Target, azurin from Gammaproteobacteria: MHLQPSRKTLTHAATGVLLMLMSLSAMAACEVQISAPDGLSFDLKELSVERSCGTVKLTFTHTGKLAKNIMGHNWVLSKAADLTGIATDGQKAGLDNDYVKPGDTRVLAFTKIIGGGESTSINFSLEGLRESEYTYFCSFPGHWAIMKGLLKIN

Starting nanobody, numbered sequentially like the target: QVQLVESGGGLVQAGGSLRLSCAASGLTGFRYLMGWFRQAPGKEREFVAAISWTGFTAYADSVKGRFTISRDNSKNTQYLQMNSLKPEDTAVYYCAAKNLLSGSSGDWFDYWGQGTQVTVSS

The two are predicted to dock like this:
Amino acid sequence: MHLQPSRKTLTHAATGVLLMLMSLSAMAACEVQISAPDGLSFDLKELSVERSCGTVKLTFTHTGKLAKNIMGHNWVLSKAADLTGIATDGQKAGLDNDYVKPGDTRVLAFTKIIGGGESTSINFSLEGLRESEYTYFCSFPGHWAIMKGLLKIN
Amino acid sequence: QVQLVESGGGLVQAGGSLRLSCAASGLTGFRYLMGWFRQAPGKEREFVAAISWTGFTAYADSVKGRFTISRDNSKNTQYLQMNSLKPEDTAVYYCAAKNLLSGSSGDWFDYWGQGTQVTVSS
Repeated sequence: MHLQPSRKTLTHAATGVLLMLMSLSAMAACEVQISAPDGLSFDLKELSVERSCGTVKLTFTHTGKLAKNIMGHNWVLSKAADLTGIATDGQKAGLDNDYVKPGDTRVLAFTKIIGGGESTSINFSLEGLRESEYTYFCSFPGHWAIMKGLLKIN
Repeated sequence: QVQLVESGGGLVQAGGSLRLSCAASGLTGFRYLMGWFRQAPGKEREFVAAISWTGFTAYADSVKGRFTISRDNSKNTQYLQMNSLKPEDTAVYYCAAKNLLSGSSGDWFDYWGQGTQVTVSS
């Protein structure tokens, strides 16, 4: 009764390895990275994701050296029209709340504030994001007017 | 082309006060983070305080409540009011500026002054 398990196992293993390789490639395609230095810029002014991803993993890295209380950065996703309101309310919320007002329903996703040499990751759902374009920005006081970009959902 | 010149350092008794000034020249535009760092003998340079072009301020925990940073944009000058000075505040104090529009990976501040000595005797 042991005659075919090795061939079927090898066939399923080969199929499984191919599917695992395809899954790793698909997860890499649904994983995006973005960074910011000791300055008012993201390294990318545009991110593109496929709607078929369903959920996106965003990894944000601070490539500078300055501490988060003086050069903190985050990644905040919203509709473009909501950016200014989120940022001004976030300034009042303070660093302990990552400069994001707790419970702000205009915020579609956000990372914590990080300082130089730090990295953080979030997962966010594309479900309910019906537009093809959204804005990301840093909500740290004085950053948000300049430090922004576009998330395109294809 | 950018020059930062500190002044106001000196010898002071513990519990005393000093006001440091940093006059900047050659800064193009207005989006600079201005700051103070200090270095005691045998130690690494450490952050003290910073002020953004919008007036946002940040302080090291060791000086919070005792030091106040301010800036006069019309004179391109920043100030550090140092109150309740302690012997451990003894250091060379450096003015620094960071162009917020041209940051790069791994950089500290872009421009540095020559430093001014602050000595706090016990």

The site is mostly loops, with exposed hydrophobic side chains among polar ones. The binder's CDR3 lies against target Asp38, Leu40, Lys65, Leu66 and Ile146, while CDR2 covers target Asn69, Ile70, Tyr99, Phe140 and Pro141. Binder Arg31 also reaches Ile146, and framework Phe47 meets Ile70. All structures and binding effects here are computational judgments of a modelled interface, not measurements.

The first mutant is S102N/S104M, in CDR3. Binder Ser102 has no consistent target contact, and Ser104 grazes target Pro37 and Asp38. The prediction flags S102N/S104M as probably looser than the running best, the starting design. Neither new side chain settles on the target, and binder Arg31 loses target Ile146, so the added bulk seems to buy nothing.

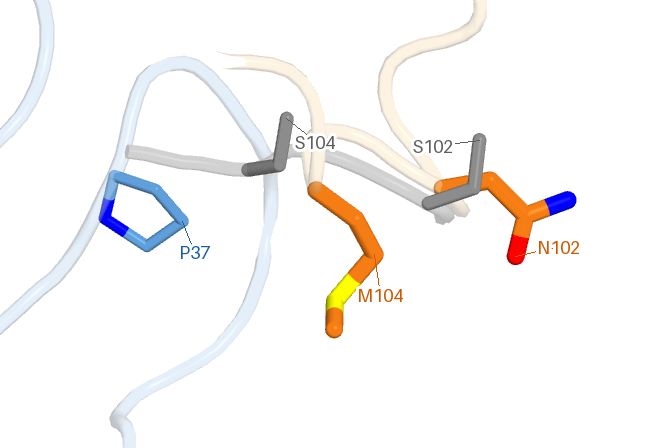
S104M and S102N near target Pro37, with old side chains gray, new ones orange and target residues blue. Dashes in these pictures mark polar contacts in a single prediction; some don't hold up in repeat predictions, and the text doesn't count them.

S104G removes that same serine side chain beside target Pro37 and Asp38. With S104G, predicted binding comes out about equal to the running best, which stays. Glycine brushes the same residues, suggesting that the hydroxyl contributes little.

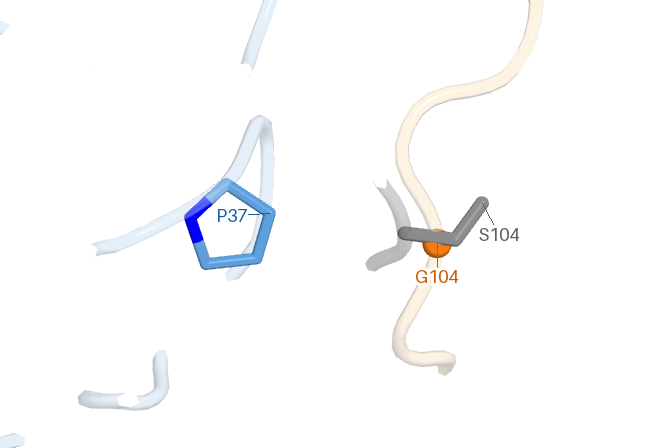
S104G beside target Pro37.

G103R/S104M again replaces binder Ser104, along with Gly103, which has no stable contact. Probably, the pair leaves the binder holding the target just as tightly in the model, and it is not kept. Arg103 skims target Ser41, Phe42 and Asp43, while Met104 again finds no partner. Bringing a positive charge near Asp43 is apparently not enough here.

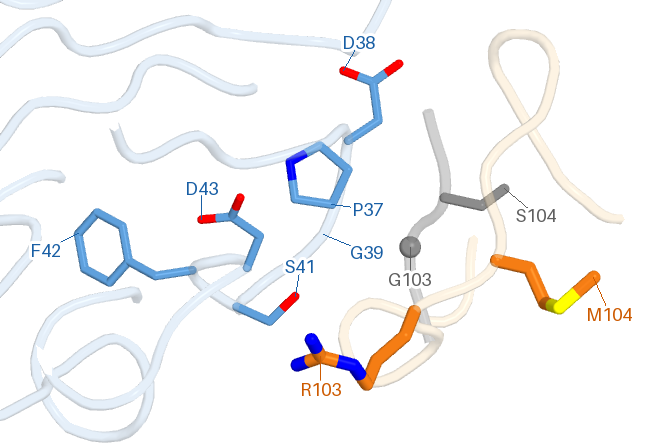
G103R and S104M with target Pro37, Asp38, Ser41, Phe42 and Asp43.

S52T adds a methyl group to a CDR2 serine with no lasting target contact. The model flags S52T as probably looser than the running best. It cannot place this mutant reliably, so contacts offer no explanation, though a branched side chain might disturb the loop.

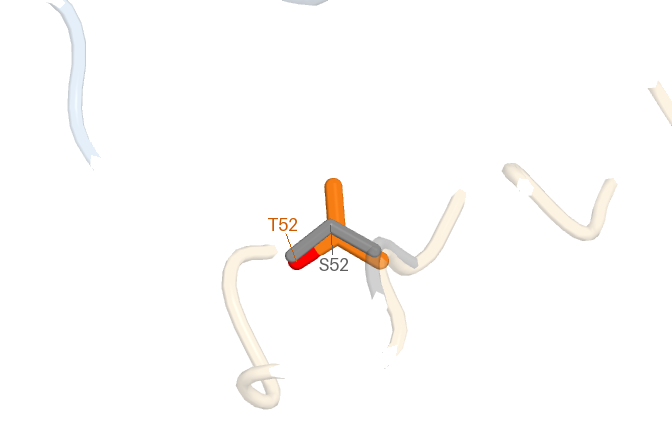
S52T, with no target residue close enough to draw.

L100I/S105T changes two CDR3 residues. Binder Leu100 rests on target Leu40, with a hydrogen bond between their backbones, and Ser105 lightly touches target Pro37 and Thr63. With L100I/S105T, computed binding comes out weaker than for the running best. No dependable complex emerges. Both edits add branching next to the backbone, which could hinder the pairing with Leu40, but their effects cannot be separated.

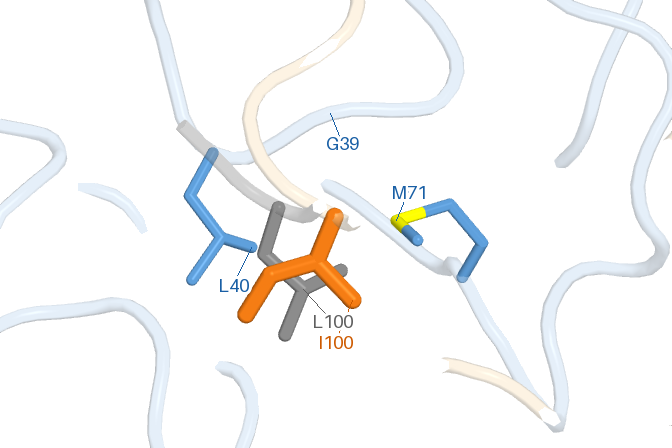
L100I with target Gly39, Leu40 and Met71.

T54L replaces a CDR2 threonine that just reaches target Gly142. Probably, T54L leaves the binder gripping the target far more tightly, and on that prediction it becomes the running best. Leu54 itself only grazes target Pro141 and Gly142, but the interface shifts. Binder Arg31 gains target Leu40, and binder Leu33 gains target Leu66 and Ile70. Meanwhile binder Phe47 leaves Ile70, Phe109 leaves Leu66, and Lys98 loses its hydrogen bond to the target Asp38 backbone. Leucine may suit this nonpolar edge and reseat the binder, since its own contacts hardly explain so large a gain.

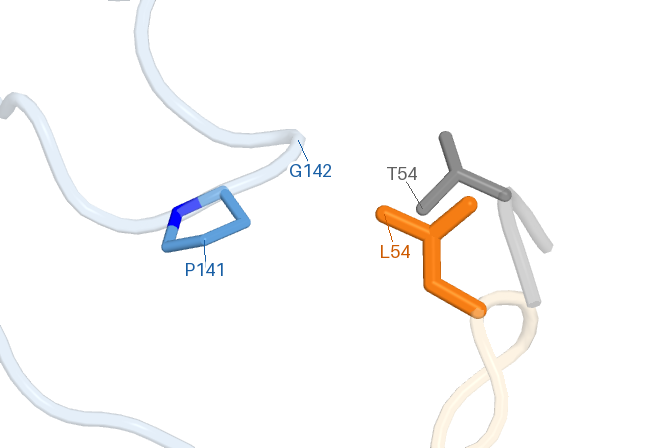
T54L beside target Pro141 and Gly142.

On that background comes L33T/I51F. Binder Leu33, in CDR1, sits against target Leu66 and Ile70, and Ile51, in CDR2, skims Ile70. The prediction flags L33T/I51F as probably much looser than the running best. The binder's placement becomes uncertain. Threonine may be too polar for this greasy patch, or phenylalanine too bulky for position 51.

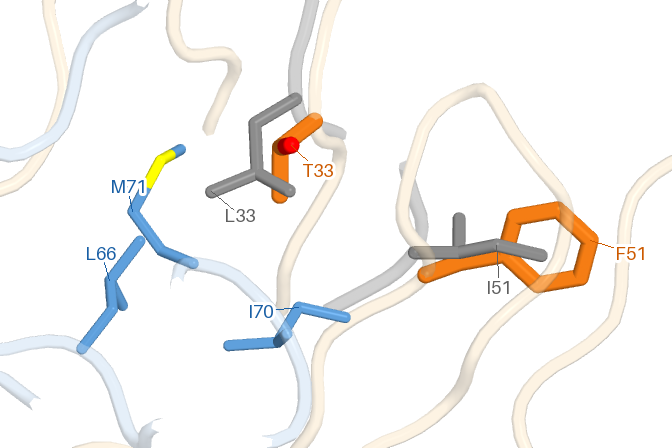
L33T and I51F with target Leu66, Ile70 and Met71.

L33V/S104W trims that same leucine on target Leu66 and Ile70 and enlarges binder Ser104, which now grazes only target Pro37. With L33V/S104W, predicted binding comes out stronger than for the running best, and both edits join T54L. Val33 keeps Leu66 but gives up Ile70, and binder Leu101 loses target Ile146. Trp104 spreads across target Ala36, Pro37, Phe42 and Asp43 and hydrogen-bonds to Ser41. Its rigid ring and NH donor plausibly use a surface that serine, glycine and flexible methionine leave open, although neither edit is tested alone.

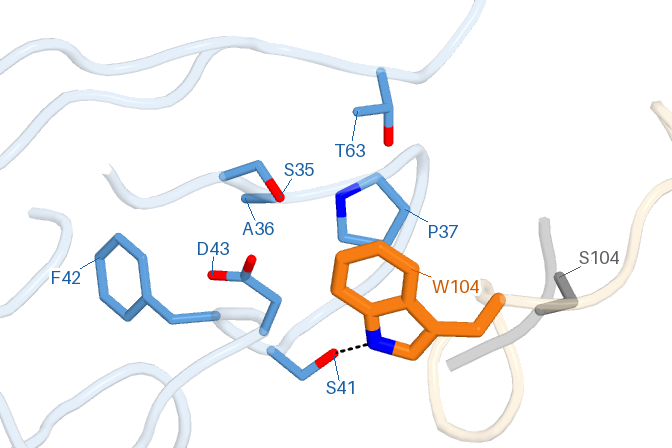
S104W with target Ala36, Pro37, Ser41, Phe42 and Asp43.

F56R replaces the CDR2 ring that lies against target Ile70, Phe140 and Pro141. Probably, F56R leaves the binder attached far less tightly, according to the model. Arg56 retains Ile70 and Phe140 and hydrogen-bonds to target Tyr99, but loses Pro141. The new bond likely cannot repay swapping a flat hydrophobic ring for a charge in this nonpolar cluster.

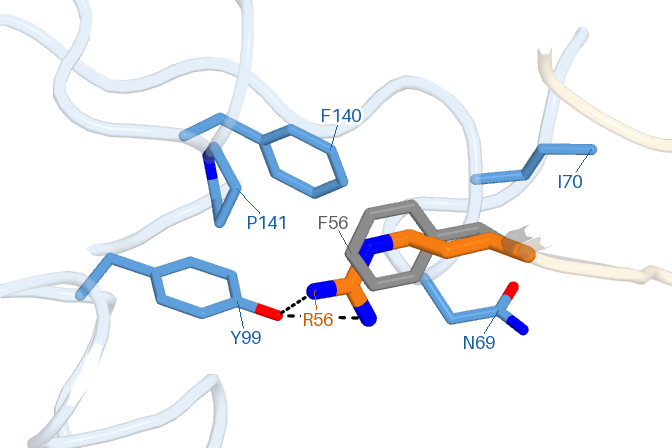
F56R with target Ile70, Tyr99, Phe140 and Pro141.

In T57A/W108Y, binder Thr57 starts with a backbone hydrogen bond to target Asn69, and Trp108 leans on target Lys65. The model flags T57A/W108Y as probably looser than the running best. Ala57 keeps the backbone bond, and Tyr108 meets both Lys65 and target Leu66. However, binder Trp104 loses its hydrogen bond to target Ser41 and its contact with Asp43. The cost may be an indirect shift in CDR3, though either edit could be responsible.

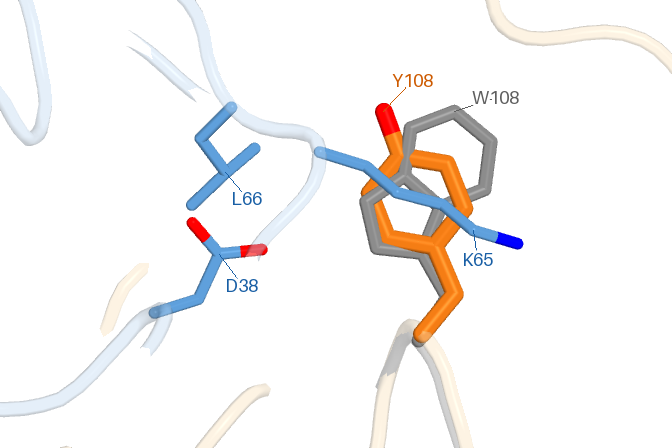
W108Y with target Asp38, Lys65 and Leu66.

L101F enlarges a CDR3 leucine that rests on target Leu40. With L101F, computed binding comes out far weaker than for the running best. Phe101 keeps Leu40 and adds target Ile146, but binder Arg31 loses Leu40. The ring may crowd its neighbors, though the contacts account poorly for a drop this large.

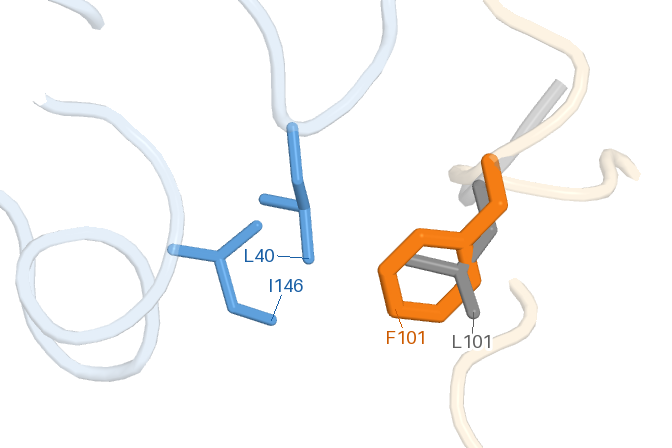
L101F with target Leu40 and Ile146.

W53N/A58L alters CDR2, where Trp53 covers target Leu40 and Gly142, and Ala58 sits against target Ile70. Probably, the pair leaves the binder holding on much less tightly in the prediction. The model finds no convincing arrangement. Asparagine removes a broad hydrophobic face and leucine may overfill the space beside Ile70, so either could be the cause.

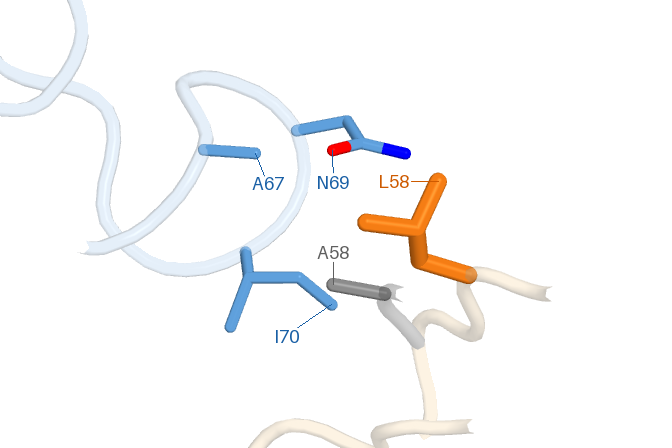
A58L with target Ala67, Asn69 and Ile70.

L54T/F56V restores the original threonine where binder Leu54 brushes target Pro141 and Gly142, and shrinks Phe56, which lies on target Ile70, Phe140 and Pro141. The prediction flags L54T/F56V as probably far looser than the running best. There is no trustworthy complex to inspect, but the result fits the earlier single edits, which favor leucine at 54 and phenylalanine at 56.

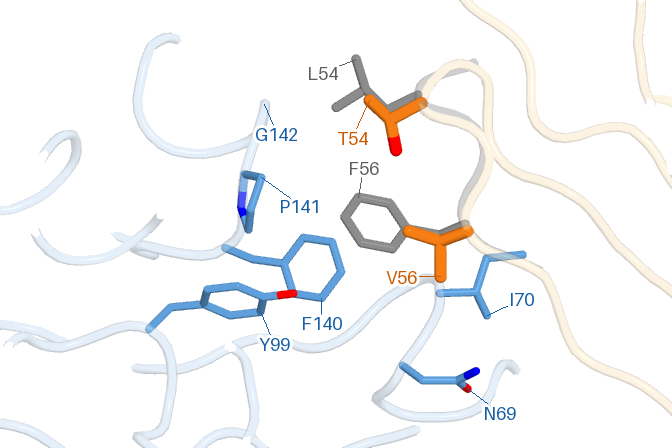
F56V and L54T, laid onto the earlier design's pose, with target Ile70, Tyr99, Phe140, Pro141 and Gly142.

L100G/W104S strips two large CDR3 side chains. Leu100 now nestles against target Gly39, Leu40 and Met71, and Trp104 covers target Ala36, Pro37, Phe42 and Asp43 while bonding to Ser41. With L100G/W104S, predicted binding comes out far weaker than for the running best. Gly100 keeps only the backbone hydrogen bond to Leu40, and Ser104 merely grazes Pro37. Binder Arg31 also loses Leu40, and Trp53 loses target Gly142. Backbone pairing apparently cannot replace so much side-chain burial.

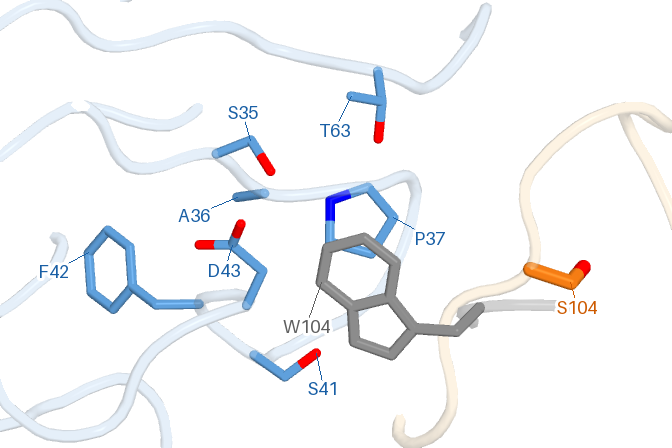
W104S with target Ala36, Pro37, Ser41, Phe42 and Asp43.

A58F puts a ring in place of the binder's methyl group against target Ile70. Probably, A58F leaves the binder far less tightly bound in the model. No reliable docking results. Together with the leucine-containing mutant, this suggests little spare room at position 58.

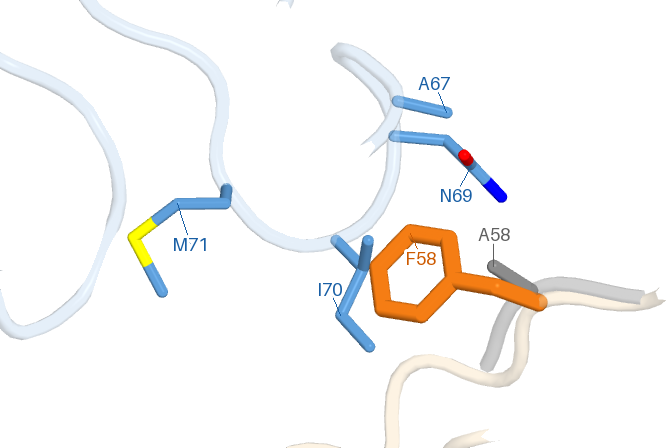
A58F, laid onto the earlier design's pose, with target Ala67, Asn69, Ile70 and Met71.

L100I, this time alone, reshapes the binder leucine that meets target Gly39, Leu40 and Met71. The model flags L100I as probably much looser than the running best. Ile100 keeps Leu40, Met71 and the backbone bond but loses Gly39. Binder Arg31 comes off target Leu40 and Ile146, and Leu101 comes off Leu40. Since the two side chains are isomers, shape is the likely cause: moving the branch seems to unsettle the surrounding packing.

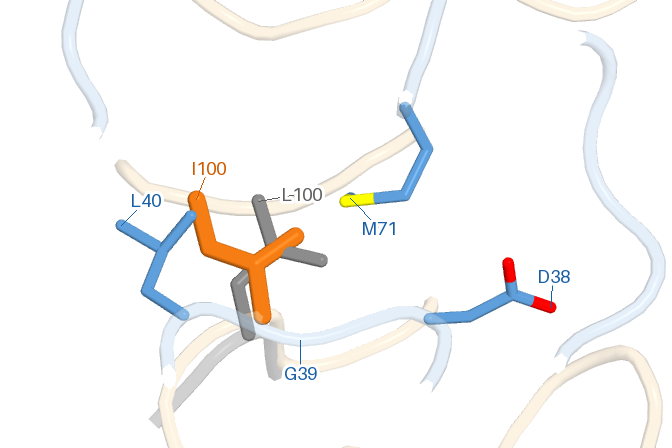
L100I with target Asp38, Gly39, Leu40 and Met71.

The best design overall carries L33V/T54L/S104W. It has a confidently modelled interface and is predicted to bind far better than the start.

Final sequence: QVQLVESGGGLVQAGGSLRLSCAASGLTGFRYVMGWFRQAPGKEREFVAAISWLGFTAYADSVKGRFTISRDNSKNTQYLQMNSLKPEDTAVYYCAAKNLLSGWSGDWFDYWGQGTQVTVSS

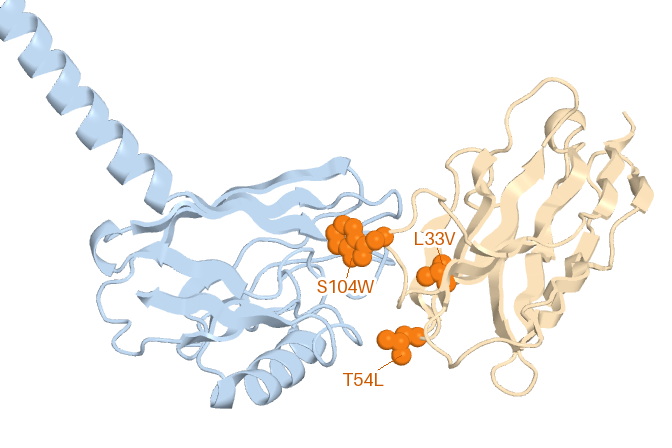
The final complex, with the target pale blue, the binder pale orange and the side chains changed from the start as orange spheres.

For this target, the predictions favor closely fitted hydrophobic packing around target Leu40. Binder Leu100 supplies both side-chain fit and backbone pairing there, supported by Arg31, Trp53 and Leu101. In CDR2 they favor phenylalanine at 56 against target Ile70, Phe140 and Pro141, leucine at 54, and a small residue at 58, with the backbone of 57 bonding to target Asn69. Tryptophan at 104, spanning target Ala36 to Asp43, is favored in combination with valine at 33 on target Leu66, while binder Trp108 covers target Lys65.

They argue against arginine at binder position 56, bulk at 58, phenylalanine at 101, and beta-branching at 100 or 52. A new contact is not enough by itself, because Arg56 and Phe101 each add one and are still predicted to weaken binding sharply.